Researcher: The target is a sugar-phosphate isomerase of the RpiB/LacA/LacB family, from the Terrabacteria group.

Target sequence: MASDAVGGAMLDATLALLPDSIVYERAAPPSENYAWVAREVCHLVKESEGVRGFLVCGTGIGMAITANRISGVRAAVCHDIYSVERSILSNDCQVLCMGARVIAPESAARLLQHWMTLTFQGDGPSAWKVGQIDA

Starting minibinder: SSAGMMAKLMKIAETEGTDTTLEKILAKMSIKELEIYMKMARKKVRKYGRRVKKALKAGKKGSPRSRLMAKASLRLLRLLIRAKREAEEAQ

The predicted pose of the binder on its target:
């Protein structure tokens, strides 16, 4: 998990609210270079099946744009329960992005905890559509 | 042996605040050695990650040791990736 300088306090507060059942590693210190931070998280995500990333900046948008430029990574900006669920169930995303200016740590922690429980069904109805994204 | 070294690396990674210790050890390794340990670390991340996720989906904490090993393997994999990239840049 990682953030830019704007998102650092929100990320810290969000992580502090997670239950012990959520295992995480801080991939990089906060940096003004949010693109570098996003790449550090994505390198780890790409190396291991089942590892997910969480990135925070002012809106989450810059993090998602950067992450999505990395081949094999699918990132989504999500601030509500529906988009969080569909980011895994429909789109098989590995990276969740949020904005420190958009969502409070309490809500972010609840959504992130839920997001970590979800599994994409590779033999399910969305598999073909995800394949078109990767093409 | 590679198995013996992997066990040593994992033991160090179990303790917080050991990033610098691990970085010094990994900086002495060749790219080929780093790739071997990365493969082994990915297997451990998958193993313990599945256990943690299974417990999480069941509404349970899981075993403290499984959570510890999941965290340690993830930390080790992160540092191995960093070390390999640094070694490649030095070539």
């Amino acid at each position: 998990m990682a953030s830019d300088a704007v998102g650092g306090a929100m990320l810290d507060a969000t992580l502090a609210l997670l239950p012990d059942s959520i295992v995480y590693e801080r991939a990089a210190p906060p940096s003004e270079n949010y693109a570098w931070v996003a790449r550090e998280v994505c390198h780890l995500v790409k190396e291991s099946e089942g590892v997910r990333g969480f990135l925070v900046c002012g809106t989450g948008i810059g993090m998602a744009i950067t992450a999505n430029r990395i081949s094999g990574v699918r990132a989504a900006v999500c601030h509500d329960i529906y988009s969080v669920e569909r980011s895994i169930l429909s789109n098989d995303c590995q990276v969740l992005c949020m904005g420190a200016r958009v969502i409070a740590p309490e809500s972010a922690a609840r959504l992130l905890q839920h997001w970590m429980t979800l599994t994409f069904q590779g033999d399910g109805p969305s598999a073909w559509k995800v394949g078109q994204i990767d093409a | 042996s590679s198995a013996g070294m992997m066990a040593k690396l994992m033991k160090i990674a179990e303790t917080e605040g050991t990033d610098t210790t691990l970085e010094k050890i990994l900086a002495k390794m060749s790219i080929k050695e780093l790739e071997i340990y990365m493969k082994m670390a990915r297997k451990k991340v998958r193993k313990y990650g599945r256990r943690v996720k299974k417990a999480l989906k069941a509404g349970k904490k899981g075993s403290p040791r499984s959570r510890l090993m999941a965290k340690a393997s993830l930390r080790l994999l992160r540092l191995l990736i960093r070390a390999k990239r640094e070694a490649e840049e030095a070539q």

How does the binder sit?

Modeller: Every structure and effect here comes from computation, not measurement. The binder's third helix lays Leu56 against target Ile22, Met116 and Thr117, and pairs Arg42 with target Glu47. Its fourth helix sets Leu74, Leu77 and Ile81 around target Leu44, while Arg75 and Arg78 form salt bridges with target Glu25.

Researcher: What do L56M and R78L in the binder do to target engagement?

Modeller: Probably weaken it. Binder Met56 keeps target Met116 and Thr117 but loses Ile22. Binder Leu78 still rests on target Ala27 and Leu44, but gives up the Glu25 salt bridge and a hydrogen bond to the Arg26 backbone. Either loss could matter. The starting design remains the current lead.

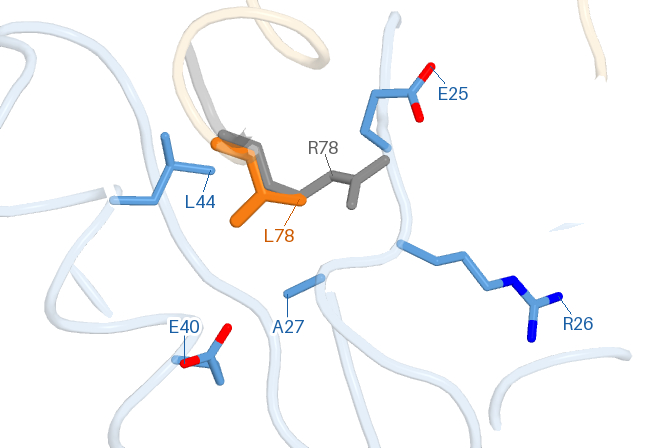
R78L near target Glu25, Arg26, Ala27 and Leu44, with the old side chain gray, the new one orange and target residues blue. Throughout, dashed lines are the polar contacts of just the one model drawn; the text counts only contacts that most of the models share.

Researcher: Assume R46K, L56F, L74W and R85E are introduced. Is binding predicted to drop?

Modeller: Yes, predicted to drop. Binder Lys46 gains a salt bridge to target Glu49, and both aromatics reach additional residues. But binder Trp74 leaves target Leu44, and binder Glu85 loses the hydrogen bond to target His43. Broader contact need not mean better fit.

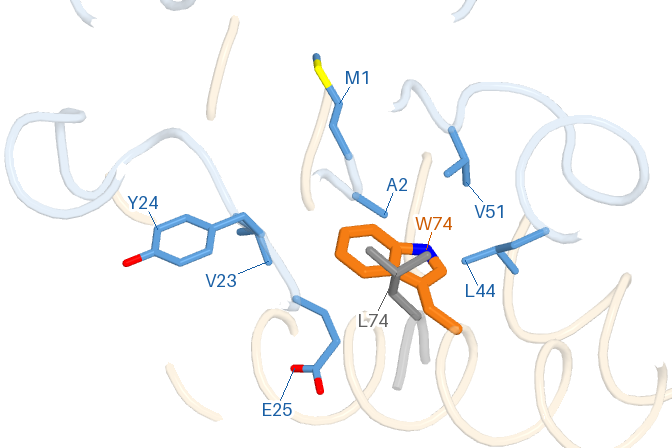
L74W among target Val23, Tyr24, Glu25, Leu44 and Val51.

Researcher: Classify the effect of R46E, K53R, K57Y and L74K on binding.

Modeller: Sharply decreased, in the prediction, with no reliable placement of the binder. In the current lead, binder Lys53 and Lys57 hydrogen-bond to target Thr119. Burying a lysine against target Leu44 and Val51 could be costly, as could a glutamate near target Glu49, but the causes can't be separated.

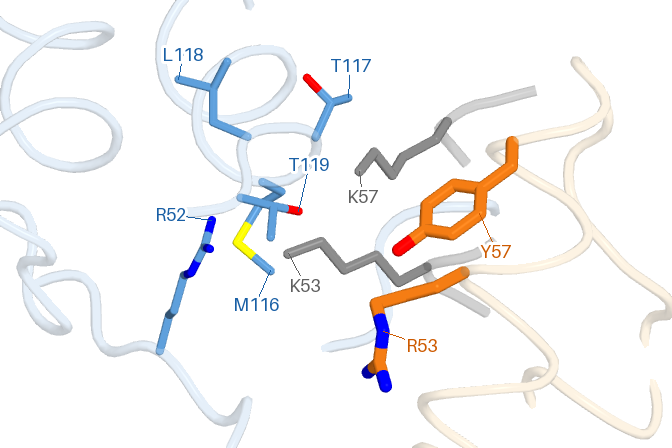
K53R and K57Y laid onto the earlier pose, near target Arg52, Thr117, Leu118 and Thr119.

Researcher: Would R78Y with R82Q be a gain or a loss?

Modeller: A predicted loss. Binder Tyr78 hydrogen-bonds to target Glu40 and the Ala27 backbone, but the Glu25 salt bridge goes. Binder Gln82 only grazes target Glu40, which arginine paired with. Neutral groups seem a poor exchange for positive charge on this acidic surface.

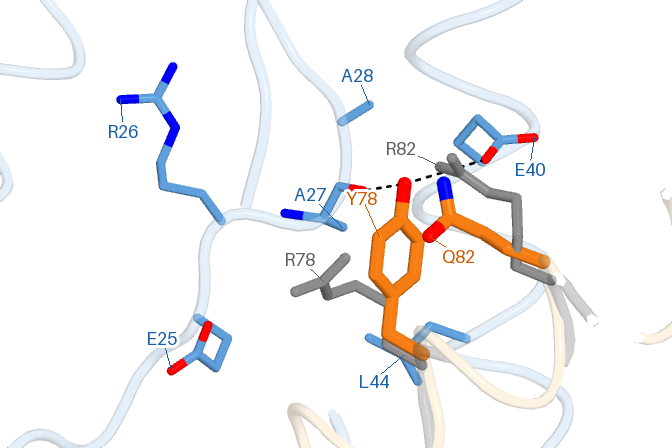
R78Y and R82Q beside target Glu25, Ala27, Glu40 and Leu44.

Researcher: Predict the consequence of R46Y, L56H, L74Y and R85Q.

Modeller: Probably much weaker engagement, and the binding position is uncertain. Both binder leucines trade their hydrophobic packing roles for more polar rings, and the arginine bonded to target His43 is gone. That may contribute, though there are no trustworthy new contacts to check.

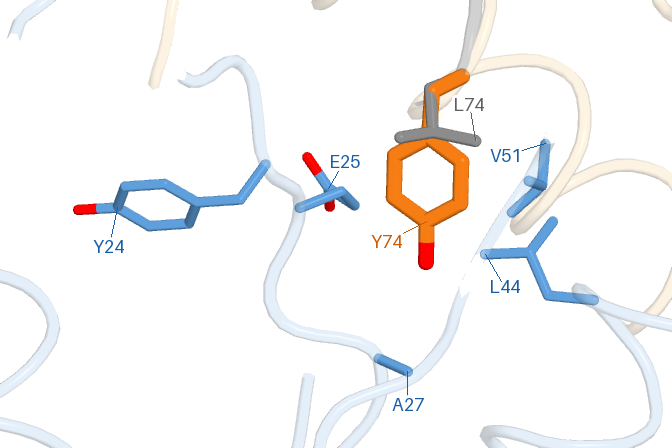
L74Y laid onto the earlier pose, near target Glu25, Leu44 and Val51.

Researcher: With R42K and L77M, is binding expected to fall?

Modeller: No, it's predicted to rise, and this design becomes the current lead. Binder Lys42 keeps the salt bridge to target Glu47, Met77 keeps the packing against target Leu44, and binder Lys71 gains a salt bridge to target Glu25. Flexible methionine may settle more comfortably, but such similar contacts don't reveal which substitution helps.

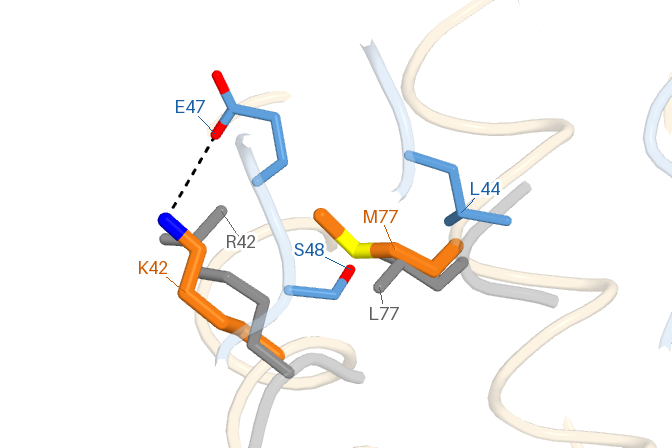
L77M and R42K beside target Leu44, Glu47 and Ser48.

Researcher: Do R75H and I81N leave binding increased, decreased or unchanged?

Modeller: Decreased, by prediction, so neither is kept. Binder His75 still meets target Glu25 and hydrogen-bonds to it. Binder Ile81 lay against target His43, Leu44 and Glu47, whereas polar Asn81 hardly reaches them. That lost packing is the likelier cause.

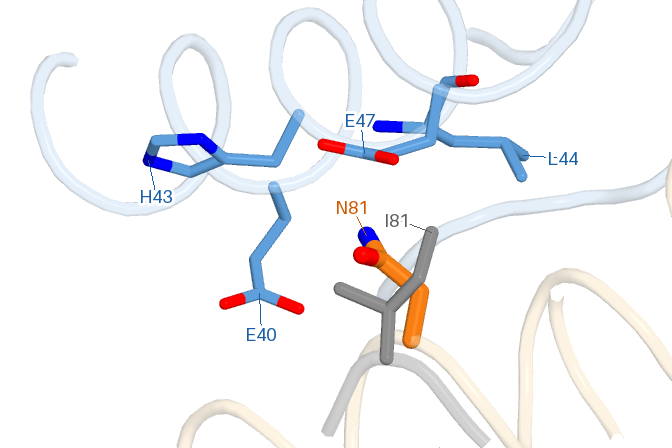
I81N facing target His43, Leu44 and Glu47.

Researcher: Are L56T and L74W a gain or a loss?

Modeller: A large predicted loss, leaving no dependable pose. Threonine is shorter and more polar than the leucine that reached target Ile22, while tryptophan may be too bulky beside target Leu44 and Val51. Both hydrophobic patches could be disturbed at once.

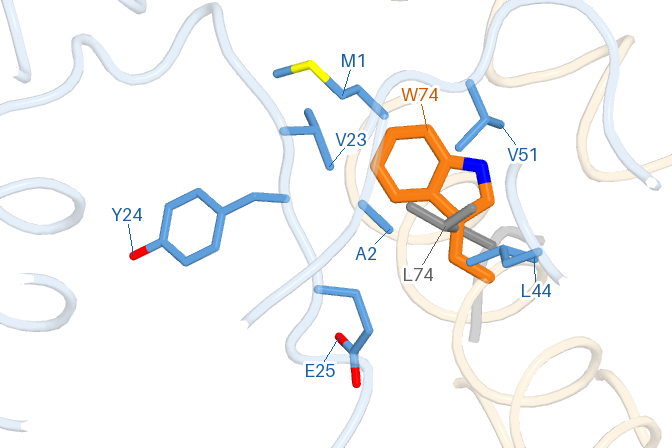
L74W near target Val23, Glu25, Leu44 and Val51.

Researcher: What follows for engagement from L56K and R78L?

Modeller: It is probably far weaker. Binder Lys56 abandons target Ile22, Met116 and Thr117 for Ser21, and Leu78 again lacks the bonds to target Glu25 and Arg26. R78L cost less alongside L56M, suggesting that charge suits position 56 badly, although the parent designs differ.

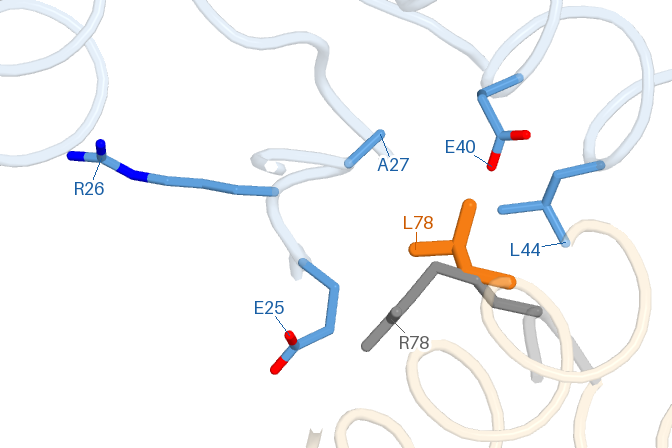
R78L beside target Glu25, Arg26, Ala27 and Leu44.

Researcher: Suppose M38E and R67K go in. Does predicted binding drop?

Modeller: Yes, steeply, and the binder has no convincing placement. Binder Met38 brushes target Glu47, so a glutamate there might be repelled. Lysine also lacks the broad, flat tip of binder Arg67, which lies against target Asp20 and Val23.

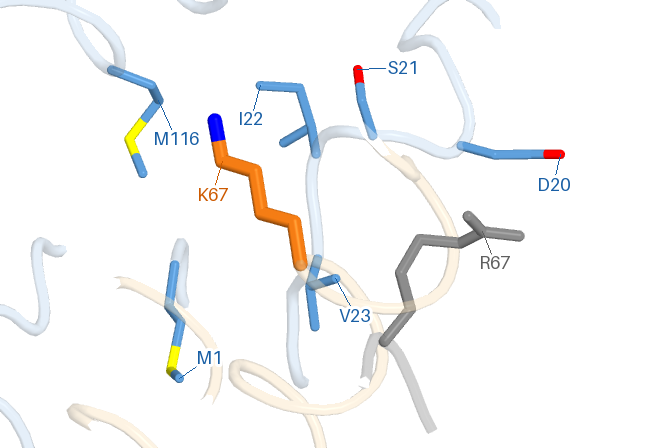
R67K laid onto the earlier pose, near target Asp20, Ile22 and Val23.

Researcher: How would you classify K42N, Y48E, L74F and R78N?

Modeller: Predicted binding is greatly decreased, with the pose unresolved. The asparagines remove the charges that paired with target Glu47 and Glu25, and phenylalanine reshapes the packing against target Leu44. Binder Tyr48 had no persistent target contact, so its part is unclear.

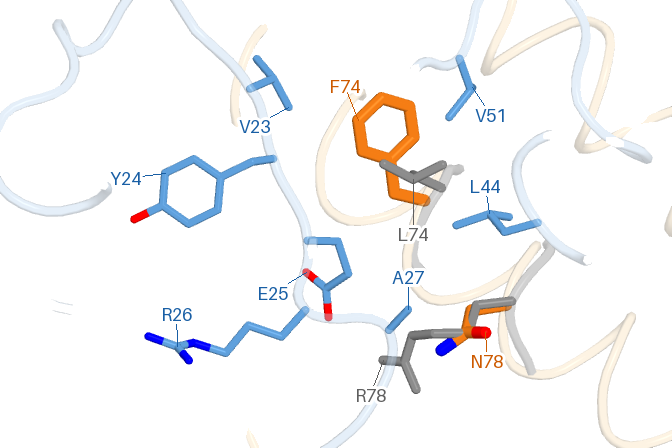
L74F and R78N near target Glu25, Ala27, Leu44 and Val51.

Researcher: Would binding gain or lose from M38K and K71M?

Modeller: It is expected to lose heavily, with no credible pose. Binder Lys71 covers target Val23, hydrogen-bonds to the Tyr24 backbone and pairs with Glu25. Methionine could only supply the packing. Since either charge at binder position 38 accompanies a large drop, losing Met38 itself may also matter.

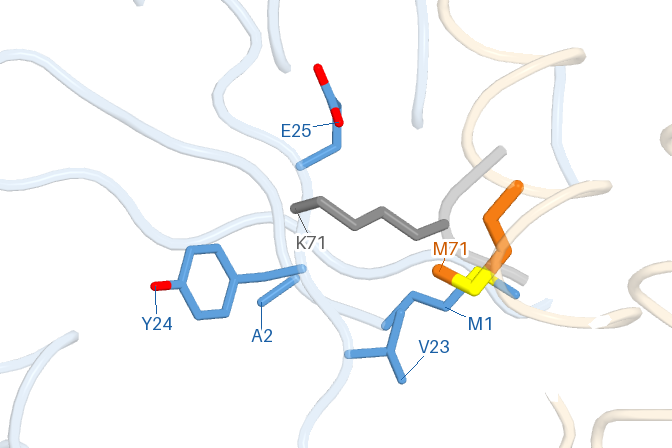
K71M laid onto the earlier pose, near target Val23, Tyr24 and Glu25.

Researcher: Predict what G49F and K60F do to engagement.

Modeller: Probably weaken it greatly, and no pose is trustworthy. Binder Gly49 has no lasting target contact, and loop residue Lys60 just skims target Ser21, so lost contacts explain little. A ring replacing glycine may crowd the interface.

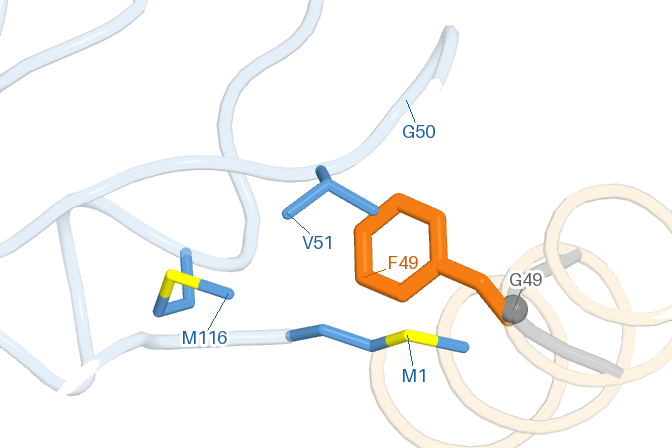
G49F laid onto the earlier pose, near target Gly50, Val51 and Met116.

Researcher: Assume T18K, K42R, V45I and A70Y. Is binding predicted to drop?

Modeller: No, it's predicted to rise, making this the current lead. Binder Ile45 and Tyr70 now press against target Ser48 and Val23, which their smaller predecessors scarcely reached. Restored Arg42 adds a backbone hydrogen bond to its salt bridge with target Glu47, while binder Lys18 makes no stable target contact. Filling gaps plausibly helps, though no substitution is isolated. The gain comes despite binder Lys53 losing its hydrogen bonds to target Leu118 and Thr119.

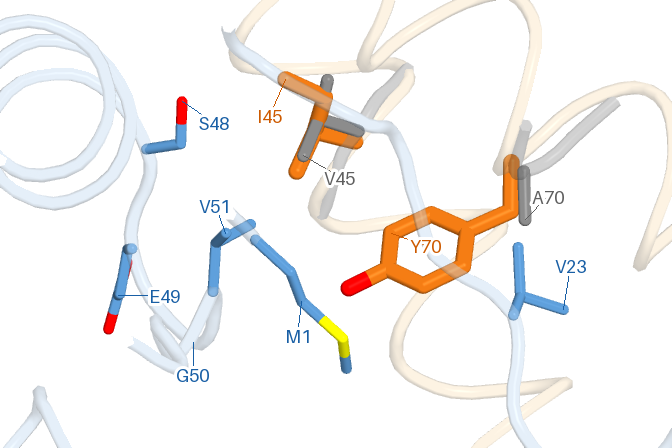
V45I and A70Y beside target Val23, Ser48 and Val51.

Researcher: Classify the effect of M38L and L56E.

Modeller: Predicted binding is strongly decreased, so the current lead stands. Binder Leu38 loses the packing that Met38 now has on target Glu47. Binder Glu56, like lysine before it, leaves target Ile22, Met116 and Thr117 for Ser21. That patch appears to disfavor either charge.

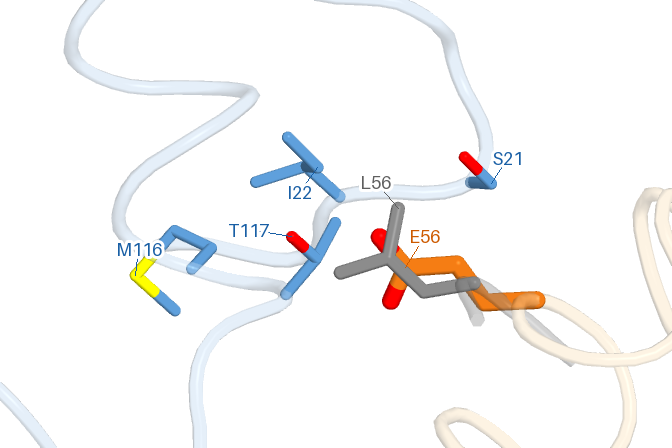
L56E near target Ser21, Ile22, Met116 and Thr117.

Researcher: Would K71R with M77Y be a gain or a loss?

Modeller: A large loss in predicted binding. Binder Arg71 keeps the hydrogen bond to target Tyr24 but comes off Val23. Binder Tyr77 touches target Leu44 and Glu47 as methionine did, yet binder Met38 and Ile81 lose Glu47, and Arg42 loses its backbone bond there. The rigid ring may displace its neighbors.

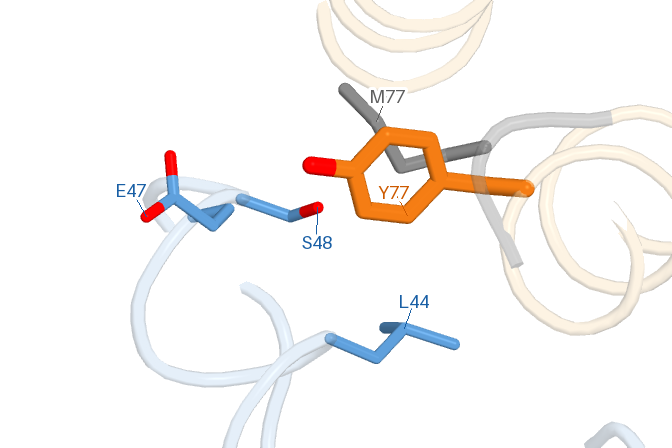
M77Y against target Leu44, Glu47 and Ser48.

Researcher: Which design is best overall?

Modeller: The one carrying T18K, V45I, A70Y and L77M, with Arg42 back as it began. It is predicted to bind far better than the start, through a confidently modelled interface.

Final sequence: SSAGMMAKLMKIAETEGKDTTLEKILAKMSIKELEIYMKMARKKIRKYGRRVKKALKAGKKGSPRSRLMYKASLRLMRLLIRAKREAEEAQ

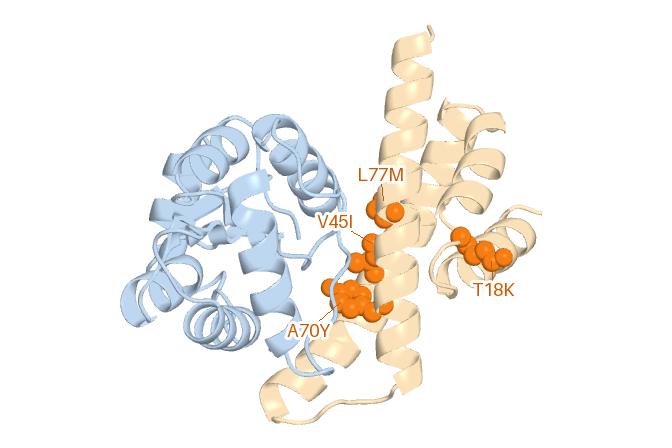
The final complex, target pale blue and binder pale orange, with side chains that differ from the start as orange spheres.

Researcher: What does this target want from a binder?

Modeller: The predictions favor a snug hydrophobic core edged with positive charge. Binder Leu56 meets target Ile22, Met116 and Thr117, Leu74 meets Val51, and Met77 and Ile81 cover Leu44. Binder Ile45 fills space at target Ser48, while Tyr70, Arg67 and Lys71 cover Val23. Around them, binder Arg75 and Arg78 pair with target Glu25, Arg82 and Arg85 with Glu40, and Arg42 with Glu47, which Met38 also touches.

Substitutions always come in groups, so individual blame is tentative. Still, the predictions favor keeping Met38, Leu56, Lys71, Leu74 and Arg78. They argue against charged or polar residues in the core, aromatics at 56, 74 or 77, and neutralizing the arginines that face the target's glutamates.